# A minibinder for the helical face of a RelE/ParE family toxin

The binder covers a helix of the target that exposes aromatic and aliphatic side chains, along with a neighboring strand and loops. Lysines border the patch. The target is a RelE/ParE family toxin from a type II toxin-antitoxin system of Saprospirales, and the binder is an 85-residue helical miniprotein.

Target sequence: MALRLEWTERAIIHLEELLNYWEDRNASKTYSLKLYSWIQTALKLLSYYPKSGRKTDNKRLFKKTVKDYFIYYTFDTNTLTIIAIIDIRRDPEYLKKFENIKIRH

Starting binder: NEEEEEALEILYLLIMEYMIEYKFDPDPETAKKIAKKIFKKNPKVNKKLKDIYAEDKDELKKKLKSAKDDDDIIKIFDEFFEENQ

Predicted starting complex, target first:
């Protein structure tokens, strides 16, 4: 049975920012709509198999790659929580700092 | 039935995930057709899907990367389910 999906405010903002970026860059919604659907596909599959992502150095934080983005998430018995969506090509120091951030429950 | 619909959805999502990773323009309609064909050949697939995601995901991904058409994808899944029975 699939886990319930929850989004942090940060993750919602990240999603909006990445979709707006591609719409502005391309002057079109074509790719942003595809990217949105691909993210939703990955999240739905994670809701069935939350352990299928990669573990980070933070024991509770997992990540899943979708195109140019890491989707960071946590989960428990009932819920999968999307924590952040971050461009893979970001500065490696930024990514390492984020993965070391303490996650509050 | 609901169990059958869930298995078809998971197969569809699994195929879409590999298409997204290895193809430039994944086609949801093609993924649905492939999932239905795989399910018809392997009606107990829902019991095996957890094993794919727990232990054999990387091996399956390698095989799917070399698939040239829909029939190759179906063959790869058929062989994978047979090996993991």
């Amino acid at each position: 049975m699939a886990l319930r999906l929850e989004w942090t405010e940060r993750a919602i903002i990240h999603l909006e920012e990445l979709l707006n970026y591609w719409e502005d860059r391309n002057a079109s919604k074509t790719y942003s709509l595809k990217l949105y659907s691909w993210i939703q596909t990955a999240l739905k599959l994670l809701s069935y198999y939350p352990k299928s992502g990669r573990k980070t150095d933070n024991k509770r934080l997992f990540k899943k790659t979708v195109k140019d983005y890491f989707i960071y998430y946590t989960f428990d018995t009932n819920t999968l929580t999307i924590i952040a969506i971050i461009d893979i090509r970001r500065d490696p120091e930024y990514l390492k700092k984020f993965e070391n951030i303490k996650i509050r429950h | 039935n609901e169990e059958e619909e869930e298995a078809l959805e998971i197969l569809y999502l699994l195929i879409m995930e590999y298409m997204i990773e290895y193809k430039f323009d994944p086609d949801p309609e093609t993924a649905k057709k492939i999932a239905k064909k795989i399910f018809k050949k392997n009606p107990k697939v829902n019991k095996k899907l957890k094993d794919i995601y727990a232990e054999d995901k990387d091996e399956l991904k390698k095989k799917l990367k070399s698939a040239k058409d829909d029939d190759d994808i179906i063959k790869i899944f058929d062989e994978f389910f047979e090996e993991n029975q």

Structures and outcomes alike come from computer prediction, not from experiment. Each round mutates the current lead, meaning the best design so far, and is compared with it.

## The first helix and the loop after it

Round 1 makes E9P in the binder's first helix, where Glu9 lies against the target's Tyr48 and hydrogen bonds to it. Against the starting design, the variant loses heavily on predicted affinity. No reliable bound arrangement emerges. Proline cannot make the side-chain hydrogen bond and tends to distort helices, and either could contribute.

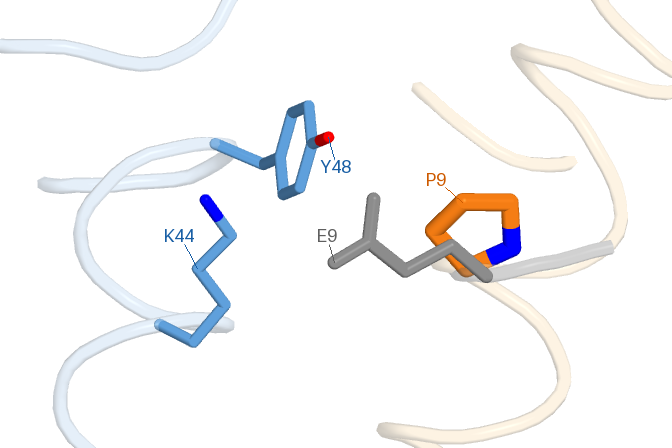
E9P is laid onto the earlier design's pose near target Lys44 and Tyr48, with the old side chain gray, the new one orange and the target's residues blue. Here and below, any dashes link polar atoms that lie close in one sampled model; the discussion ignores those that don't recur across predictions.

Round 2 tries L13M, at a leucine that sits among the target's Thr41, Lys44, Leu45 and Tyr48. The mutation is predicted to leave the binder holding the target far less tightly. The complex is too uncertain to assign contacts to the methionine. Since both residues are hydrophobic, leucine's branched shape may be what this site needs.

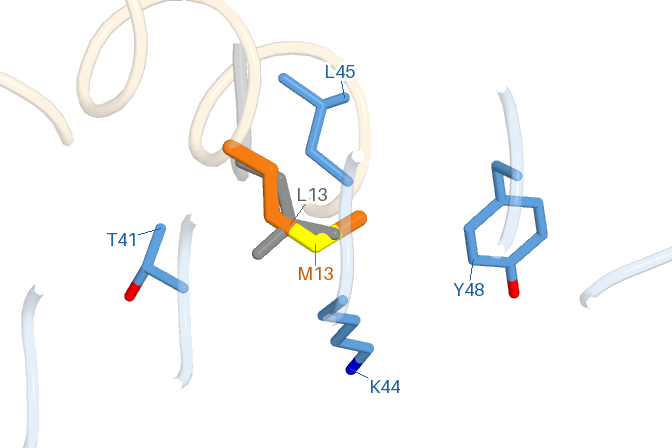
L13M is shown with target Thr41, Lys44, Leu45 and Tyr48.

Round 3 places D25G in the following loop, where binder Asp25 forms a salt bridge with target Lys34. Judged against the current lead, the variant's modelled hold is looser. Its position on the target is unresolved, but glycine gives up the charge and adds backbone flexibility, both plausible costs.

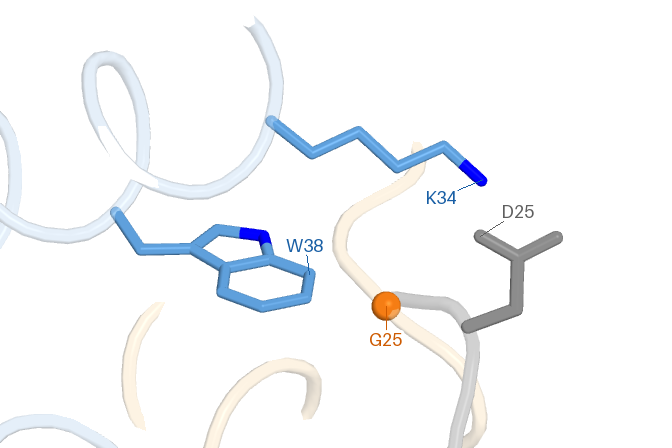
D25G is shown with target Lys34 and Trp38.

Round 4 returns to the helix with E17D. Binder Glu17 touches target Leu45 and pairs with target Lys64. The variant wins on predicted affinity and becomes the current lead. Asp17 keeps both contacts while the surrounding interface adjusts: binder Met16 meets target Thr41, binder Lys23 gains a backbone hydrogen bond to target Lys67, and binder Asp25 settles against target Lys34. Binder Ile20 stops packing against target Lys67, and binder Lys57 is no longer close to the like charge of target Lys64. The shorter acid may seat the helix better while preserving the salt bridge.

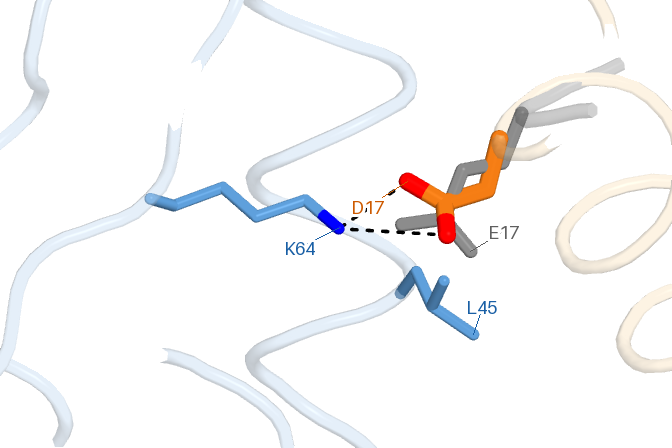
E17D is shown with target Leu45 and Lys64.

## Around the target's adjacent tyrosines

Round 5 makes L49V in the binder's third helix, where Leu49 only grazes target Tyr49. The mutation is expected to leave binding about as tight as before, and it is not kept. Valine makes the same marginal contact, so there is probably little packing to lose.

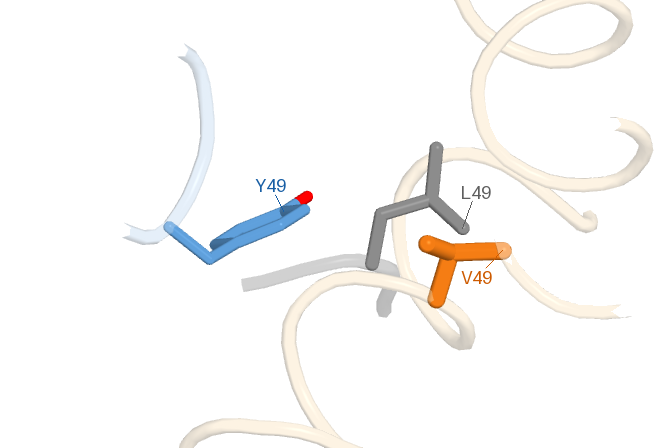
L49V is shown with target Tyr49.

Round 6 tests L13F. In the current lead, binder Leu13 rests against the target's Lys44, Leu45 and Tyr48. The variant's computed hold is far looser, and the ring has no dependable placement. It may be too bulky for the space, which would agree with the methionine result in suggesting a site that selects for shape.

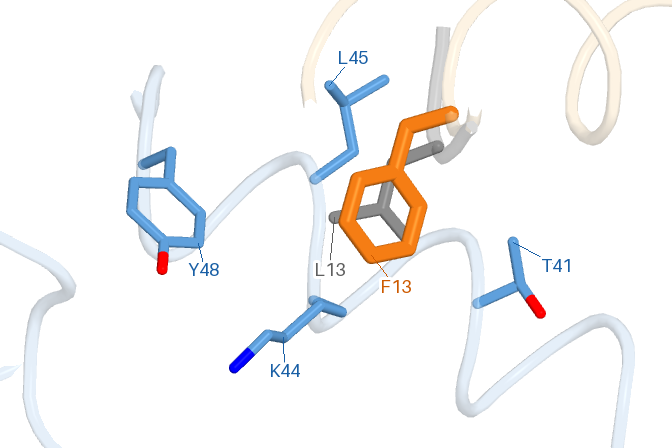
L13F is shown with target Thr41, Lys44, Leu45 and Tyr48.

Round 7 introduces L49F, again at the binder leucine on the fringe of target Tyr49. Against the current lead, the variant roughly ties on predicted affinity, and leucine stays. Phenylalanine also just brushes the tyrosine. This edge position appears to accept both smaller and larger hydrophobic side chains.

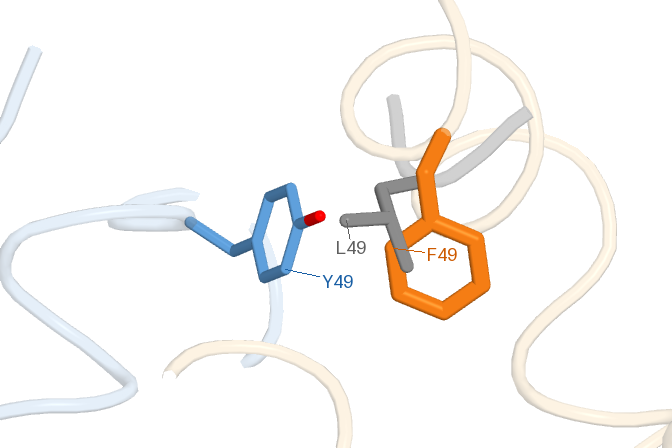
L49F is shown with target Tyr49.

Round 8 makes E9K, replacing the binder glutamate that contacts and hydrogen bonds to target Tyr48. The prediction is much weaker binding, with no trustworthy docked structure. Lysine suits a helix, so backbone distortion alone is unlikely to explain both results here. Neither lysine nor proline can replace the carboxylate as a hydrogen bond acceptor, and a positive charge may also be unwelcome near target Lys44.

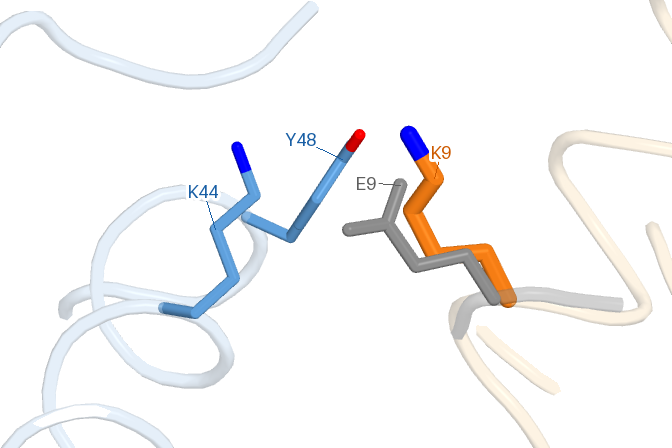
E9K is shown with target Lys44 and Tyr48.

## The fourth helix and the loop before it

Round 9 combines I52F/Y53N. Binder Ile52 has no consistent contact with the target, while binder Tyr53 lies against the target's Tyr49 and Ser52. Judged against the current lead, the variant's predicted hold is far firmer, and both mutations carry forward. Phe52 now covers those same target residues, and Asn53 only skims the target's Lys51 and Ser52. The aromatic contact has moved one position along the loop, perhaps to a better angle, though neither mutation is tested alone.

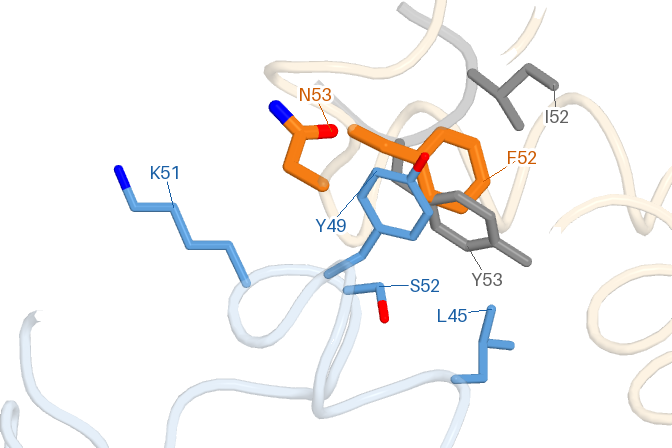
I52F/Y53N is shown with target Leu45, Tyr49, Lys51 and Ser52.

Round 10 tries K57N. Binder Lys57 touches target Ser52 and, since the previous round, is again near target Lys64. The variant wins on computed affinity and takes over as the current lead. Asn57 makes only glancing contact with either residue, so the gain probably comes from relieving repulsion between the lysines.

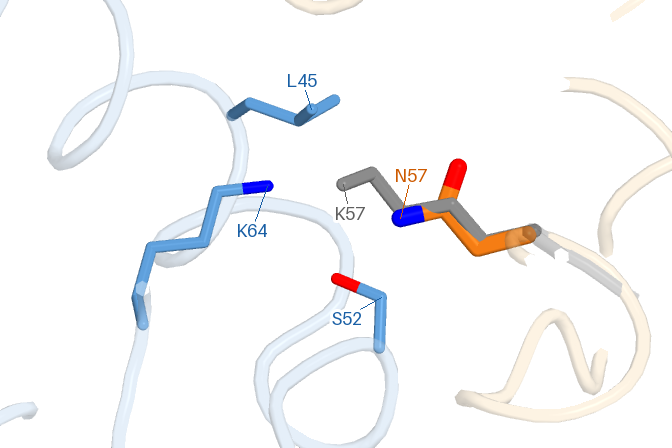
K57N is shown with target Leu45, Ser52 and Lys64.

## Along the target helix and toward its Lys67

Round 11 pairs L13Q/D25W. Binder Leu13 contacts the target's Thr41, Lys44, Leu45 and Tyr48, and binder Asp25 bridges to target Lys34. Together the mutations are predicted to leave the binder far less tightly bound. Gln13 keeps its neighbors except target Tyr48, which also loses its hydrogen bond from binder Glu9. Trp25 spreads over the target's Tyr31, Lys34 and Trp38 but cannot form a salt bridge. A polar group in a hydrophobic site, the missing charge or both may be responsible.

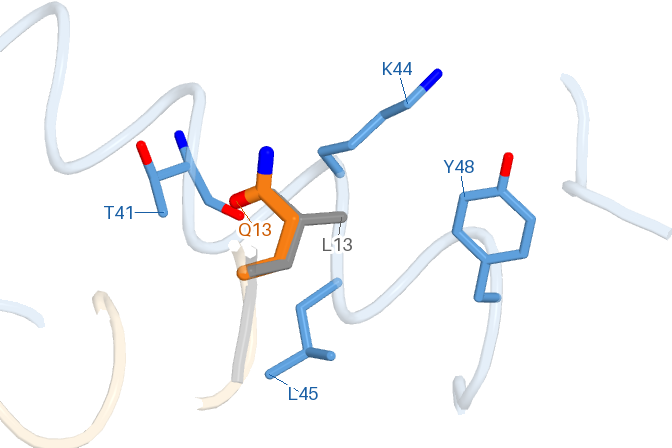
L13Q is shown with target Thr41, Lys44, Leu45 and Tyr48.

Round 12 makes F24W, at a binder loop residue in light contact with target Lys67. The variant's modelled hold is neither clearly firmer nor looser, so the current lead stands. Tryptophan just reaches the target's Trp38 and Lys67, apparently burying too little extra surface to matter.

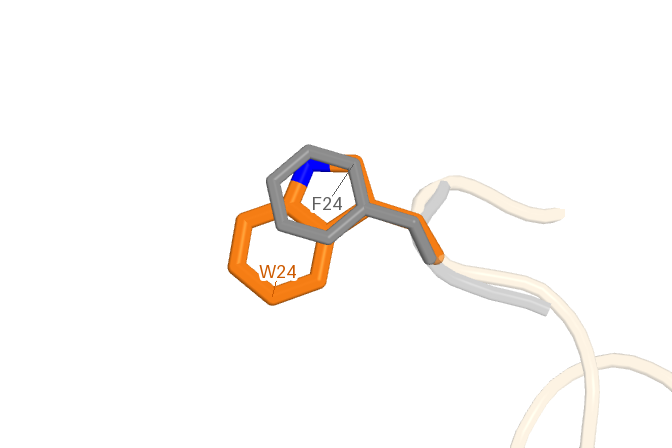
F24W is shown, with no target residue close enough to be drawn.

Round 13 tests K23V next door, where binder Lys23 makes a backbone hydrogen bond to target Lys67. The variant about ties with the current lead on predicted affinity and is not adopted. Val23 retains only a faint contact with that lysine, suggesting that this hydrogen bond contributes little.

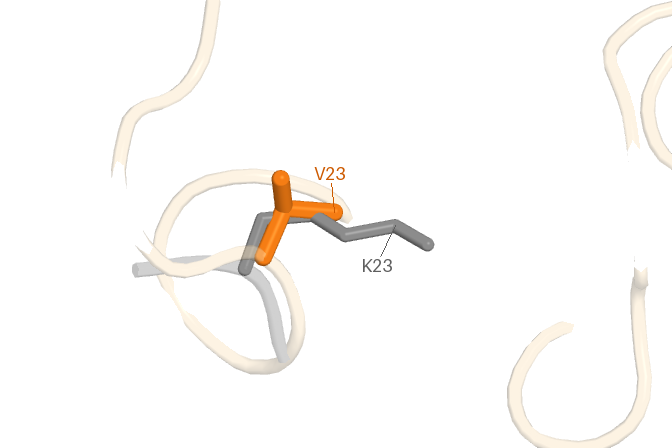
K23V is shown, with no target residue near enough to be drawn.

## Around target Ser52 and the salt bridges

Round 14 makes N53Q, at the binder asparagine that skims the target's Lys51 and Ser52. Binding is expected to stay about as tight, and asparagine remains. Glutamine touches the same residues just as lightly, as one might expect of a similar amide at a peripheral position.

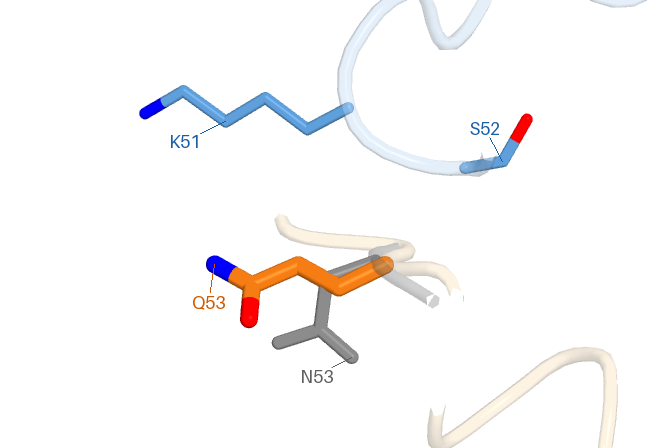
N53Q is shown with target Lys51 and Ser52.

Round 15 combines D17E/A54F. Binder Asp17 contacts target Leu45 and pairs with target Lys64, while binder Ala54 shares a backbone-to-backbone hydrogen bond with target Lys51. Judged against the current lead, the variant's predicted hold is far looser. Glu17 keeps the aspartate's contacts, but Phe54 leans on target Ser52 without the backbone bond. Binder Phe52 loses target Ser52, and binder Leu49 trades its packing against target Tyr49 for a backbone hydrogen bond. Round 4 suggests that restoring glutamate costs something, and the new ring may also displace the loop, but their shares cannot be separated.

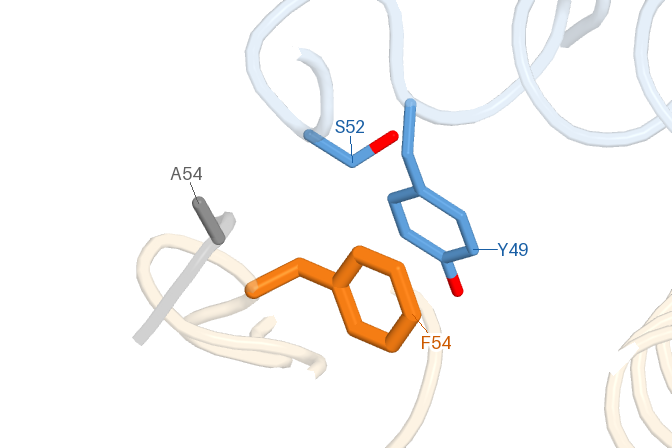
A54F is shown with target Tyr49 and Ser52, with the old binder laid onto the new pose.

Round 16 tries D25E/F52M. Binder Asp25 pairs with target Lys34, and binder Phe52 covers the target's Tyr49 and Ser52. Against the current lead, the variant loses by a wide margin on predicted affinity. Glu25 preserves the salt bridge, whereas Met52 contacts only the tyrosine, and the backbone bond between binder Ala54 and target Lys51 disappears. The ring may help hold this segment in place, although a cost from the longer acid cannot be excluded.

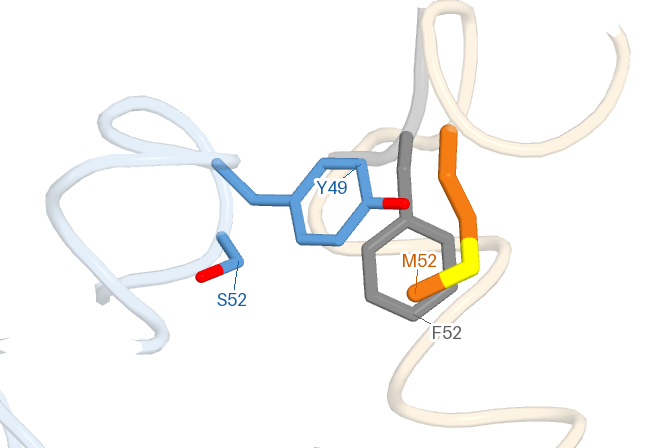
F52M is shown with target Tyr49 and Ser52.

## The interface as a whole

The best design is the lead from round 10, carrying E17D/I52F/Y53N/K57N. It is predicted to bind far better than the starting design, and its interface is modelled with confidence.

Final binder: NEEEEEALEILYLLIMDYMIEYKFDPDPETAKKIAKKIFKKNPKVNKKLKDFNAEDNDELKKKLKSAKDDDDIIKIFDEFFEENQ

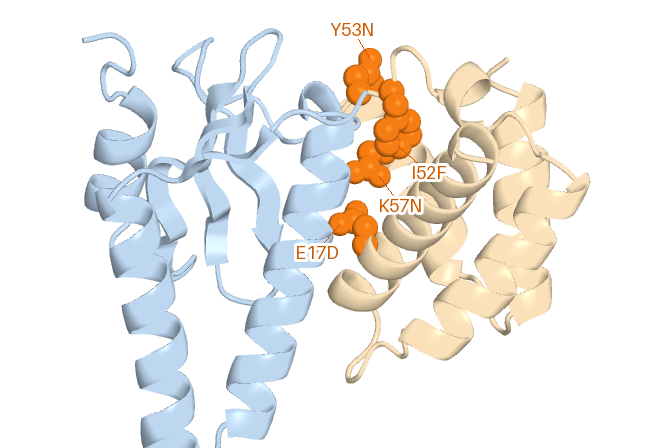
The final complex has the target in pale blue and the binder in pale orange, with side chains that differ from the start as orange spheres.

The predictions favor a binder helix laid along the target's Thr41, Leu45 and Tyr48, with leucine at binder position 13 and glutamate at position 9 to hydrogen bond to the tyrosine. The binder's Glu6, Ile10, Leu14, Ile20 and Pro26 extend the packing from target Tyr49 to target Trp38, though no round tests them.

Opposite the target's lysines, the predictions favor acids: aspartate over glutamate at binder position 17 for target Lys64, and aspartate at position 25 for target Lys34. At binder position 57, neutral asparagine fares better than lysine. The preferred loop pairs binder Phe52, against the target's Tyr49 and Ser52, with an amide side chain at 53, and keeps Ala54 with its backbone bond to target Lys51.

Binder positions 23, 24 and 49 tolerate the substitutions tried without predicted gain. The predictions argue against proline or lysine at 9, methionine or phenylalanine at 13, and glycine at 25. Glutamine at 13, tryptophan or glutamate at 25, methionine at 52 and phenylalanine at 54 also call for caution, although the evidence against them comes only from paired mutations.